Substitutions in a minibinder against a bacterial DNA polymerase beta domain protein

The starting design was a helical minibinder of 71 residues, modelled with its first two helices against a region of a bacterial DNA polymerase beta domain protein. All structures and effects described here came from computational prediction, and none was measured in the laboratory.

Target: MLTQEQILSLLRRNKAYLCHEYGVKTIGIFGSYAKGCATEESDVDVLVEFERPIGFRFVEFAEYLEKLLGRHVDVLTPAGVQGIRMAAVAMDIAGSVVCV

Starting design: SFERYYERIVYPLKNENFTEPSIRNFFKQFEEKDLDKEFKLEILKKLLEEFKDDKFIYEIAIEFYEKAKSQ

In silico complex, binder last:
Amino acid sequence: MLTQEQILSLLRRNKAYLCHEYGVKTIGIFGSYAKGCATEESDVDVLVEFERPIGFRFVEFAEYLEKLLGRHVDVLTPAGVQGIRMAAVAMDIAGSVVCV
Amino acid sequence: SFERYYERIVYPLKNENFTEPSIRNFFKQFEEKDLDKEFKLEILKKLLEEFKDDKFIYEIAIEFYEKAKSQ
Repeated sequence: MLTQEQILSLLRRNKAYLCHEYGVKTIGIFGSYAKGCATEESDVDVLVEFERPIGFRFVEFAEYLEKLLGRHVDVLTPAGVQGIRMAAVAMDIAGSVVCV
Repeated sequence: SFERYYERIVYPLKNENFTEPSIRNFFKQFEEKDLDKEFKLEILKKLLEEFKDDKFIYEIAIEFYEKAKSQ
């Protein structure tokens, strides 16, 4: 099973590419992999901030991360977190983020 | 999968501020993807339902749906 350290290492090693190609400002993981309770069925939850909106390239970005990590990925941005109606969910995400 | 791909299409449409030209460019990039025709049609049908109250997204989505269907 892919570990938190392996995920962070892959993201860290590729951060320069993500910044240049997709305009990534900050990137981290949250959820089960960040909390240390992931299973083989767990998706990798990624929180990303872009320098500016990337439009349709959001689809390509998510696909790139899946190829990089070899697992399904769920991608959120700060705007998406702000839109979460259940405050407890939004606070849990903010509290669990492990940045690279 | 259809659900995951759909969610990735919807996410920027809901969470970014688009102008009409940028919405059209978004759909053009979707059209250019090397995806199965029926898969594209199902995505577009679901987008029409999701955004039926958004004047610009809906009108542009109809245009691309009709074009894809005629192929």

On the binder's first helix, Arg4 formed salt bridges with target Asp43, Glu66 and Asp74, while Arg8 paired with target Glu66 and hydrogen-bonded to the Val73 backbone. Binder Tyr11 lay against target Phe58, Leu76, Thr77 and Gly80, and binder Pro12 against target Gly55 and Phe58. In the following loop, binder Glu16 and Phe18 met the target near Gly55. Binder Phe26, Gln29, Phe30 and Lys33 gathered around target Phe56. Each round was compared with the template, the best design up to that point.

Round 1. Y11N was predicted to impair binding severely. Binder Tyr11 had hydrogen-bonded to target Thr77 and Gly80. The smaller Asn kept contact with target Phe58 but bonded to the Val75 backbone instead. Binder Asn15 picked up nearby contacts, but Arg4 lost its salt bridges to target Glu66 and Asp74, suggesting that the disturbance spread along the helix.

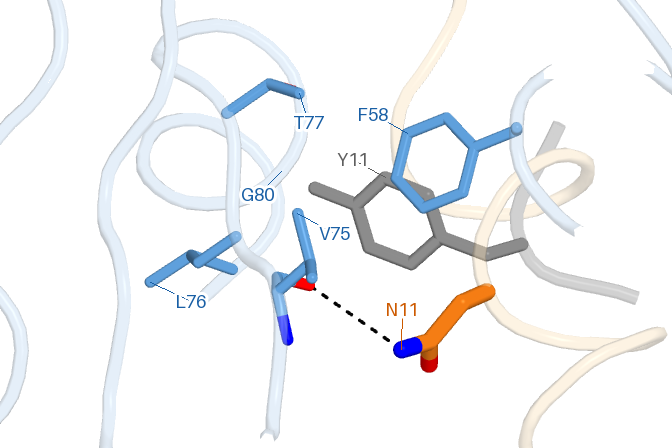
Y11N beside target Phe58, Val75, Leu76, Thr77 and Gly80, with the old side chain gray, the new one orange and target residues blue. Each close-up shows one of several predicted models, with close polar atoms joined by dashes; the text goes by what most predictions agree on, which may be fewer bonds.

Round 2. The paired substitutions R4E/F26L were predicted to destabilize the complex greatly, and the variant could not be placed reliably. Glu at binder position 4 would bring a negative charge to target Asp43, Glu66 and Asp74, while Leu26 would remove an aromatic partner of target Phe56. Repulsion was plausible, but the two effects could not be separated.

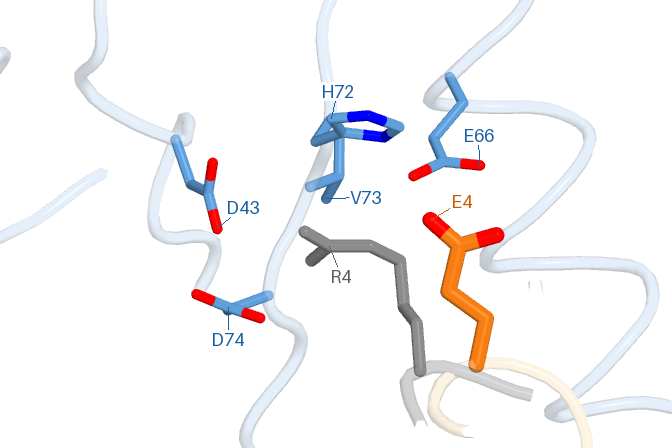
R4E overlaid on the template's pose, with target Asp43, Glu66, His72, Val73 and Asp74.

Round 3. Y11W was predicted to impair binding. The larger ring still touched target Phe58 and Thr77, but it lost Leu76, Gly80 and the hydrogen bonds made by binder Tyr11. Extra aromatic surface apparently did not compensate for a poorer fit to this polar edge.

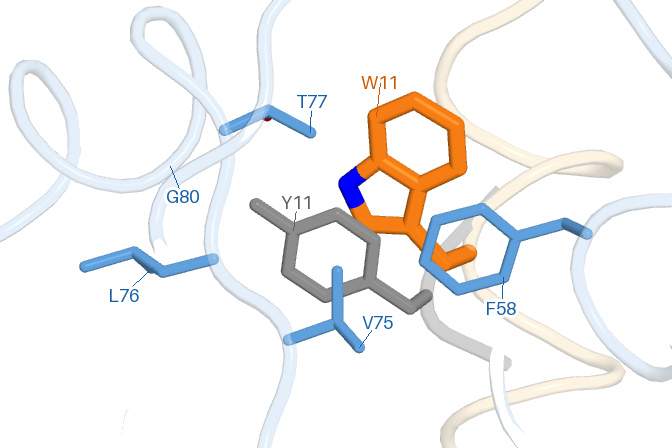
Y11W with target Phe58, Leu76, Thr77 and Gly80.

Round 4. With R4S, the complex was predicted to be much less stable. Binder Ser4 hydrogen-bonded to target His72, but the salt bridges to Asp43, Glu66 and Asp74 were gone. This single substitution indicated that the acidic patch favored a long, positively charged side chain.

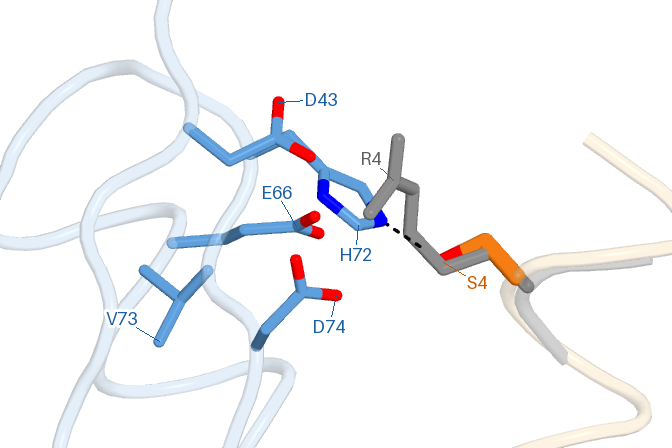
R4S with target Asp43, Glu66, His72 and Asp74.

Round 5. Q29S, in the binder's second helix, was predicted to impair binding. Ser touched target Phe56 as Gln had. Elsewhere, binder Arg4 lost target Glu66 and binder Glu16 gained a hydrogen bond to the target's Ile54 backbone. These changes offered no clear explanation, although serine's low helix propensity may have contributed.

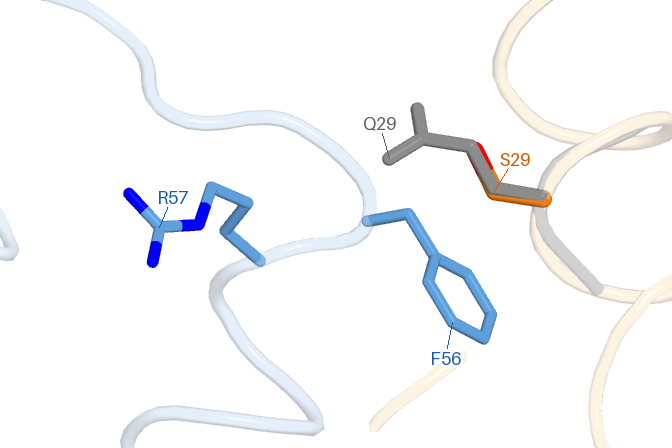
Q29S with target Phe56 and Arg57.

Round 6. E16Y was predicted to destabilize the complex markedly. Tyr stayed against target Pro53 but lost the hydrogen bond from binder Glu16 to the target's Gly55 backbone. The binder's Arg4 also parted from target Glu66. A carboxylate readily accepts bonds from exposed backbone amides, a role the bulky phenol probably could not fill here.

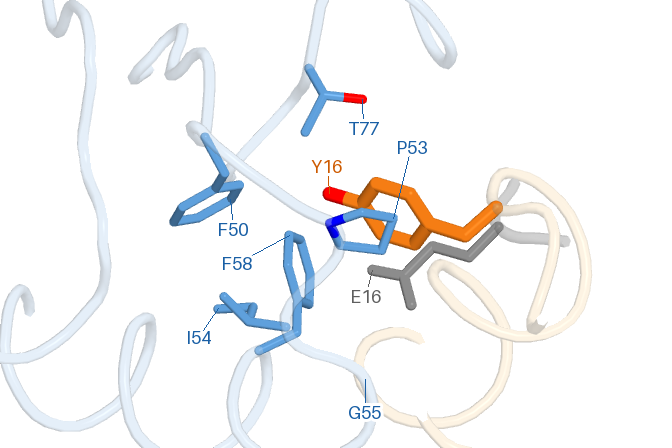
E16Y with target Pro53, Ile54, Gly55 and their neighbors.

Round 7. F18M was predicted to improve binding, and the variant became the template. Binder Phe18 had rested on target Gly55, whereas Met made no consistent target contact. Nearby, binder Glu16 gained a hydrogen bond to the target's Ile54 backbone. The flexible Met may have let the loop settle, but that bond had also appeared in poorer variants and could not alone explain the gain.

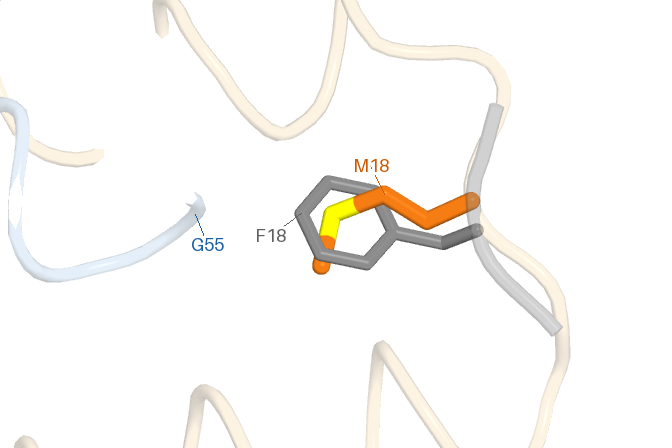
F18M with target Gly55.

Round 8. Lengthening an amide side chain with N15Q was predicted to impair binding. Both Asn and Gln only grazed target Ala79 and Gly80. Binder Lys33 gained a salt bridge to target Glu63, but binder Tyr11 lost target Leu76 and binder Arg4 lost target Glu66. Any cost was probably indirect.

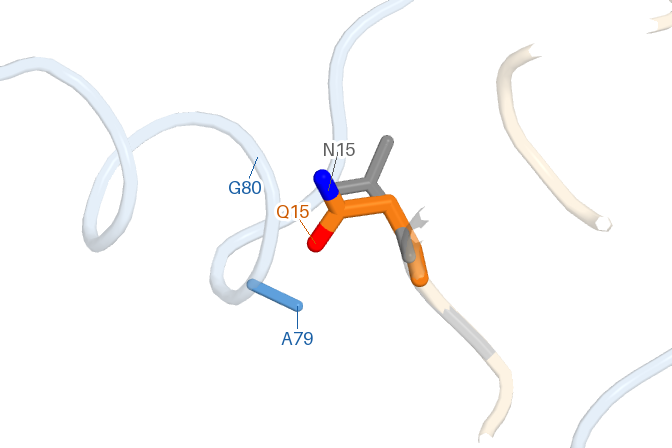
N15Q with target Ala79 and Gly80.

Round 9. Together, Y5M/E59S were predicted to stabilize the complex, and both were carried into the template. Binder Met5 covered target Val59 as Tyr had, and binder position 59, in the fourth helix, had no regular target contact before or after. Binder Lys33 gained a salt bridge to target Glu63, while binder Ile9 withdrew from target Phe56 and Val59. Neither substitution could be credited individually.

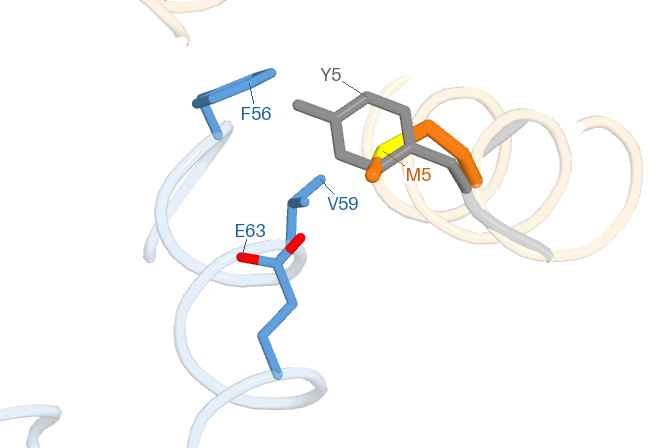
Y5M with target Phe56, Val59 and Glu63.

Round 10. R4H/R8I was predicted to impair binding substantially, and the binder shifted on the target. His4 hydrogen-bonded to target Glu66 but did not reproduce the arginine's salt bridges to Asp43 and Asp74. Binder Ile8 touched target Val59 and Ala62, yet could neither pair with Glu66 nor bond to the Val73 backbone. Removing both positive charges probably left the acidic patch without an anchor.

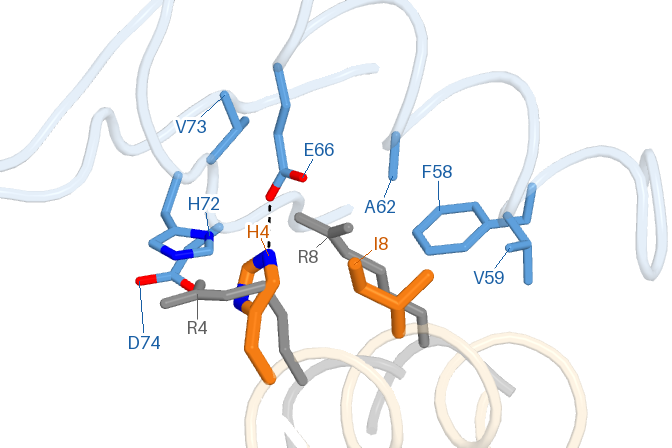
R4H and R8I with target Val59, Ala62, Glu66, His72, Val73 and Asp74.

Round 11. E16D was predicted to leave binding essentially unchanged, and the template was retained. The shorter acid lost the hydrogen bond to target Ile54 but kept the Pro53 contact and the bond to the Gly55 backbone. Set beside E16Y, this suggested that a carboxylate near target Gly55 mattered more than its exact reach.

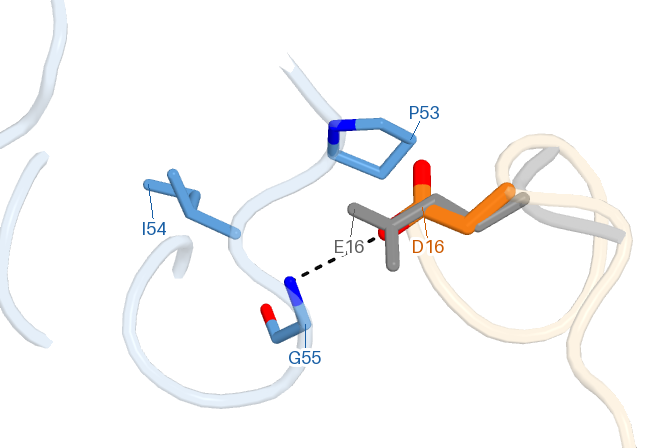
E16D with target Pro53, Ile54 and Gly55.

Round 12. For Q29A, predicted stability was about the same, and the substitution was not kept. Binder Ala29 still touched target Phe56, so the glutamine amide appeared dispensable. Ala and Gln both favor helices more than Ser does, which would fit the different result in round 5.

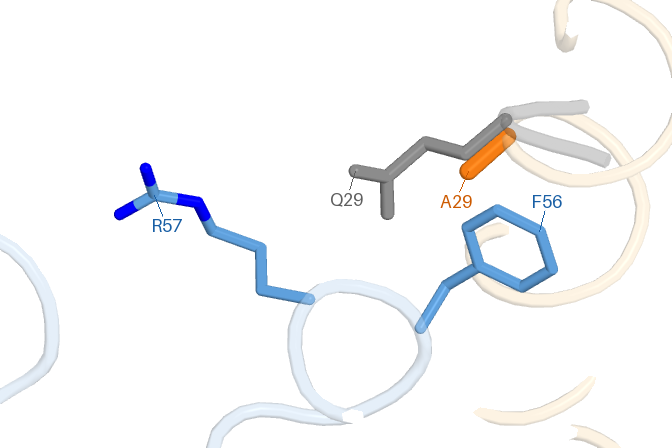
Q29A with target Phe56 and Arg57.

Round 13. Y11T/F30M was predicted to have little effect on binding, so the template stood. Binder Thr11 retained only target Phe58 and lost the tyrosine's hydrogen bonds. Binder Met30 kept the contact with target Phe56, and binder Asn15 gained one with target Ala79. The contacts did not explain this tolerance, and one substitution may have offset the other.

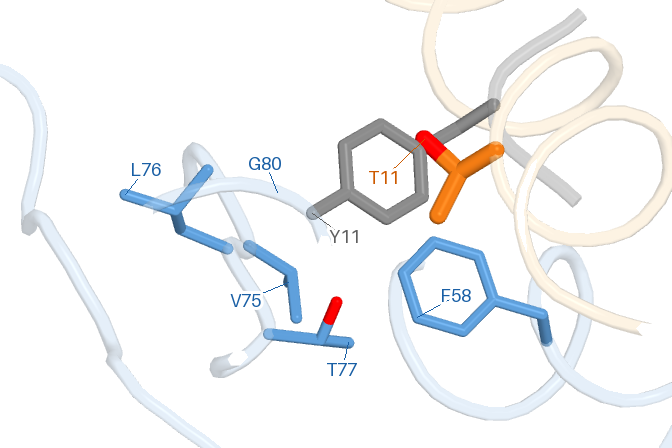
Y11T with target Phe58, Leu76, Thr77 and Gly80.

Round 14. P12T was predicted to destabilize the complex considerably. Binder Pro12 had fitted against target Gly55 and Phe58, but Thr touched only Gly55, and neighboring binder Tyr11 lost its packing against target Thr77. The compact proline ring may have set the local helix shape as well as filling the space.

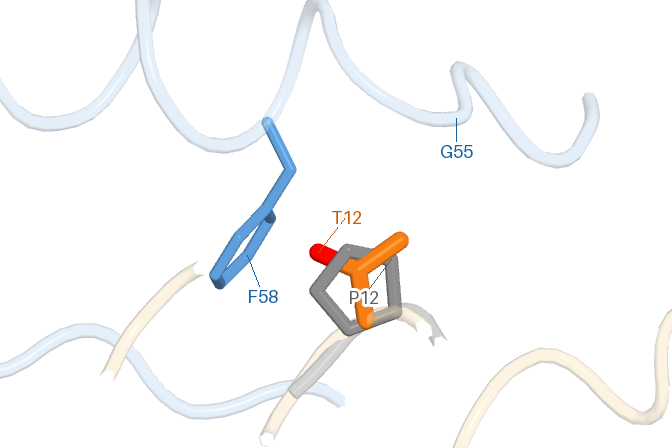
P12T with target Gly55 and Phe58.

Round 15. R8L/Y11R was predicted to impair binding severely, and no dependable bound arrangement emerged. Leu at binder position 8 could not offer a salt bridge to target Glu66 or a side-chain bond to Val73. Arg at binder position 11 would place a charge beside target Phe58 and Leu76. Either could have been responsible.

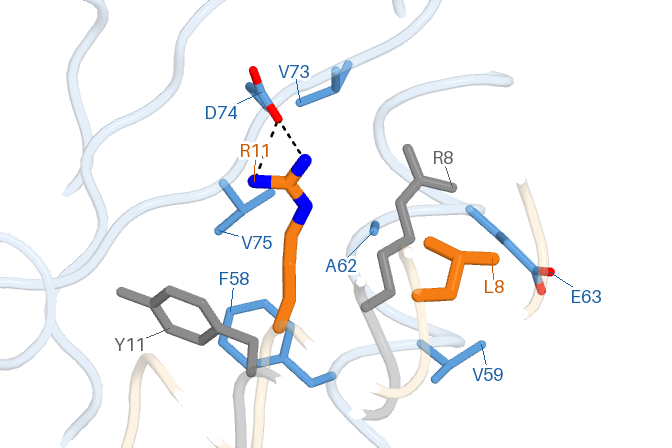
R8L and Y11R with target Phe58, Ala62, Val73, Val75 and their neighbors.

Round 16. Trimming the binder loop with M18A was predicted to destabilize the complex sharply. Met had only brushed target Gly55, and Ala made no persistent contact, so the interface did not account for the effect. A sizeable hydrophobic side chain here may have supported the binder's own loop.

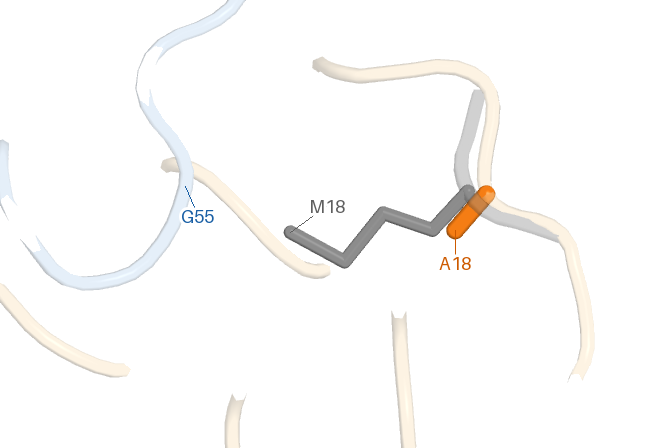
M18A with target Gly55.

Round 17. With P12M, binding was predicted to be greatly impaired. Met preserved the contacts with target Gly55 and Phe58, but binder Tyr11 again lost its packing against target Thr77. Binder Glu16 left target Pro53 and Ile54 and gained a bond to Thr77. Taken with P12T, this suggested that proline positioned its neighbors in a way that hydrophobic contact alone could not.

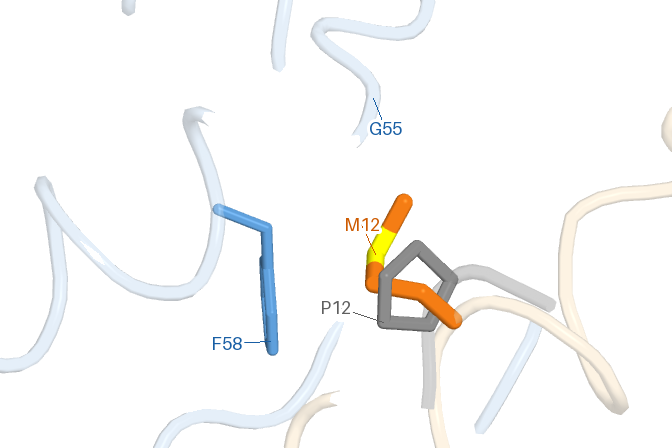
P12M with target Gly55 and Phe58.

Round 18. Y11H was predicted to improve binding and was adopted. Binder His11 gave up target Gly80 but kept Phe58, Leu76, Thr77 and the hydrogen bond to the Thr77 backbone. Binder Asn15 gained contact with target Ala79. The compact polar ring probably combined packing and hydrogen bonding at this site in a way that Asn and Trp had not.

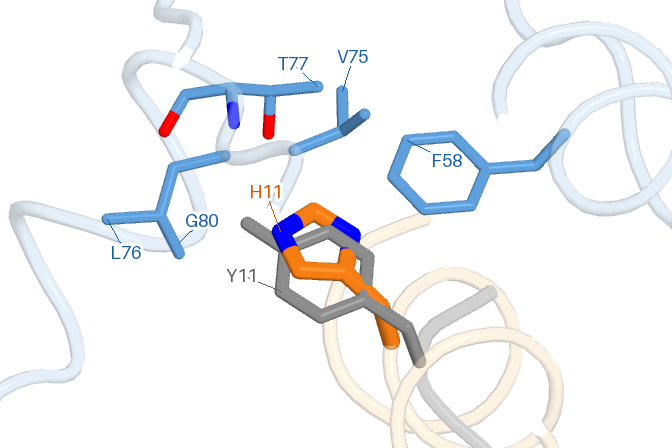
Y11H with target Phe58, Leu76, Thr77 and Gly80.

The best design carried Y5M/Y11H/F18M/E59S. It was predicted to bind far better than the starting design, and its interface was modelled with confidence.

Final design: SFERMYERIVHPLKNENMTEPSIRNFFKQFEEKDLDKEFKLEILKKLLEEFKDDKFIYSIAIEFYEKAKSQ

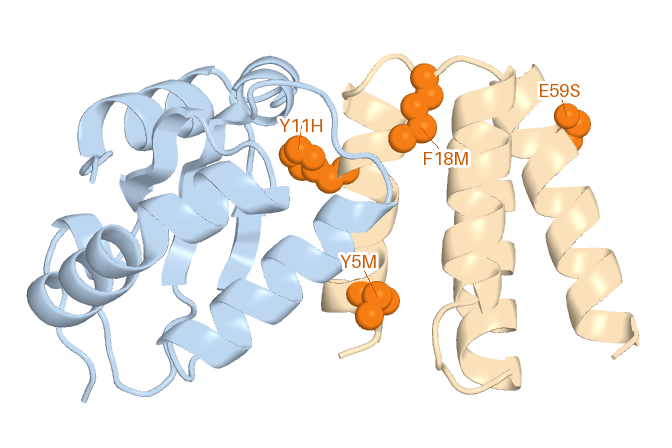
The final complex, with the target pale blue, the binder pale orange and side chains that differ from the start as orange spheres.

Overall, the predictions favored arginines at binder positions 4 and 8, facing the target's acidic Asp43, Glu66 and Asp74, although Arg8 was never replaced alone. Near target Phe58, Leu76 and Thr77, they favored His at binder position 11, followed by Pro12. The target backbone at Gly55 suited an acid, Glu or Asp, at binder position 16, with Met preferred nearby at 18. Target Phe56 remained covered by binder Phe26 and Phe30, neither of which was tested alone, and by Gln or Ala at 29. The predictions argued against removing the charge at binder position 4 or replacing Pro12, and against Asn or Trp at 11, Gln at 15, Tyr at 16, Ala at 18 and Ser at 29.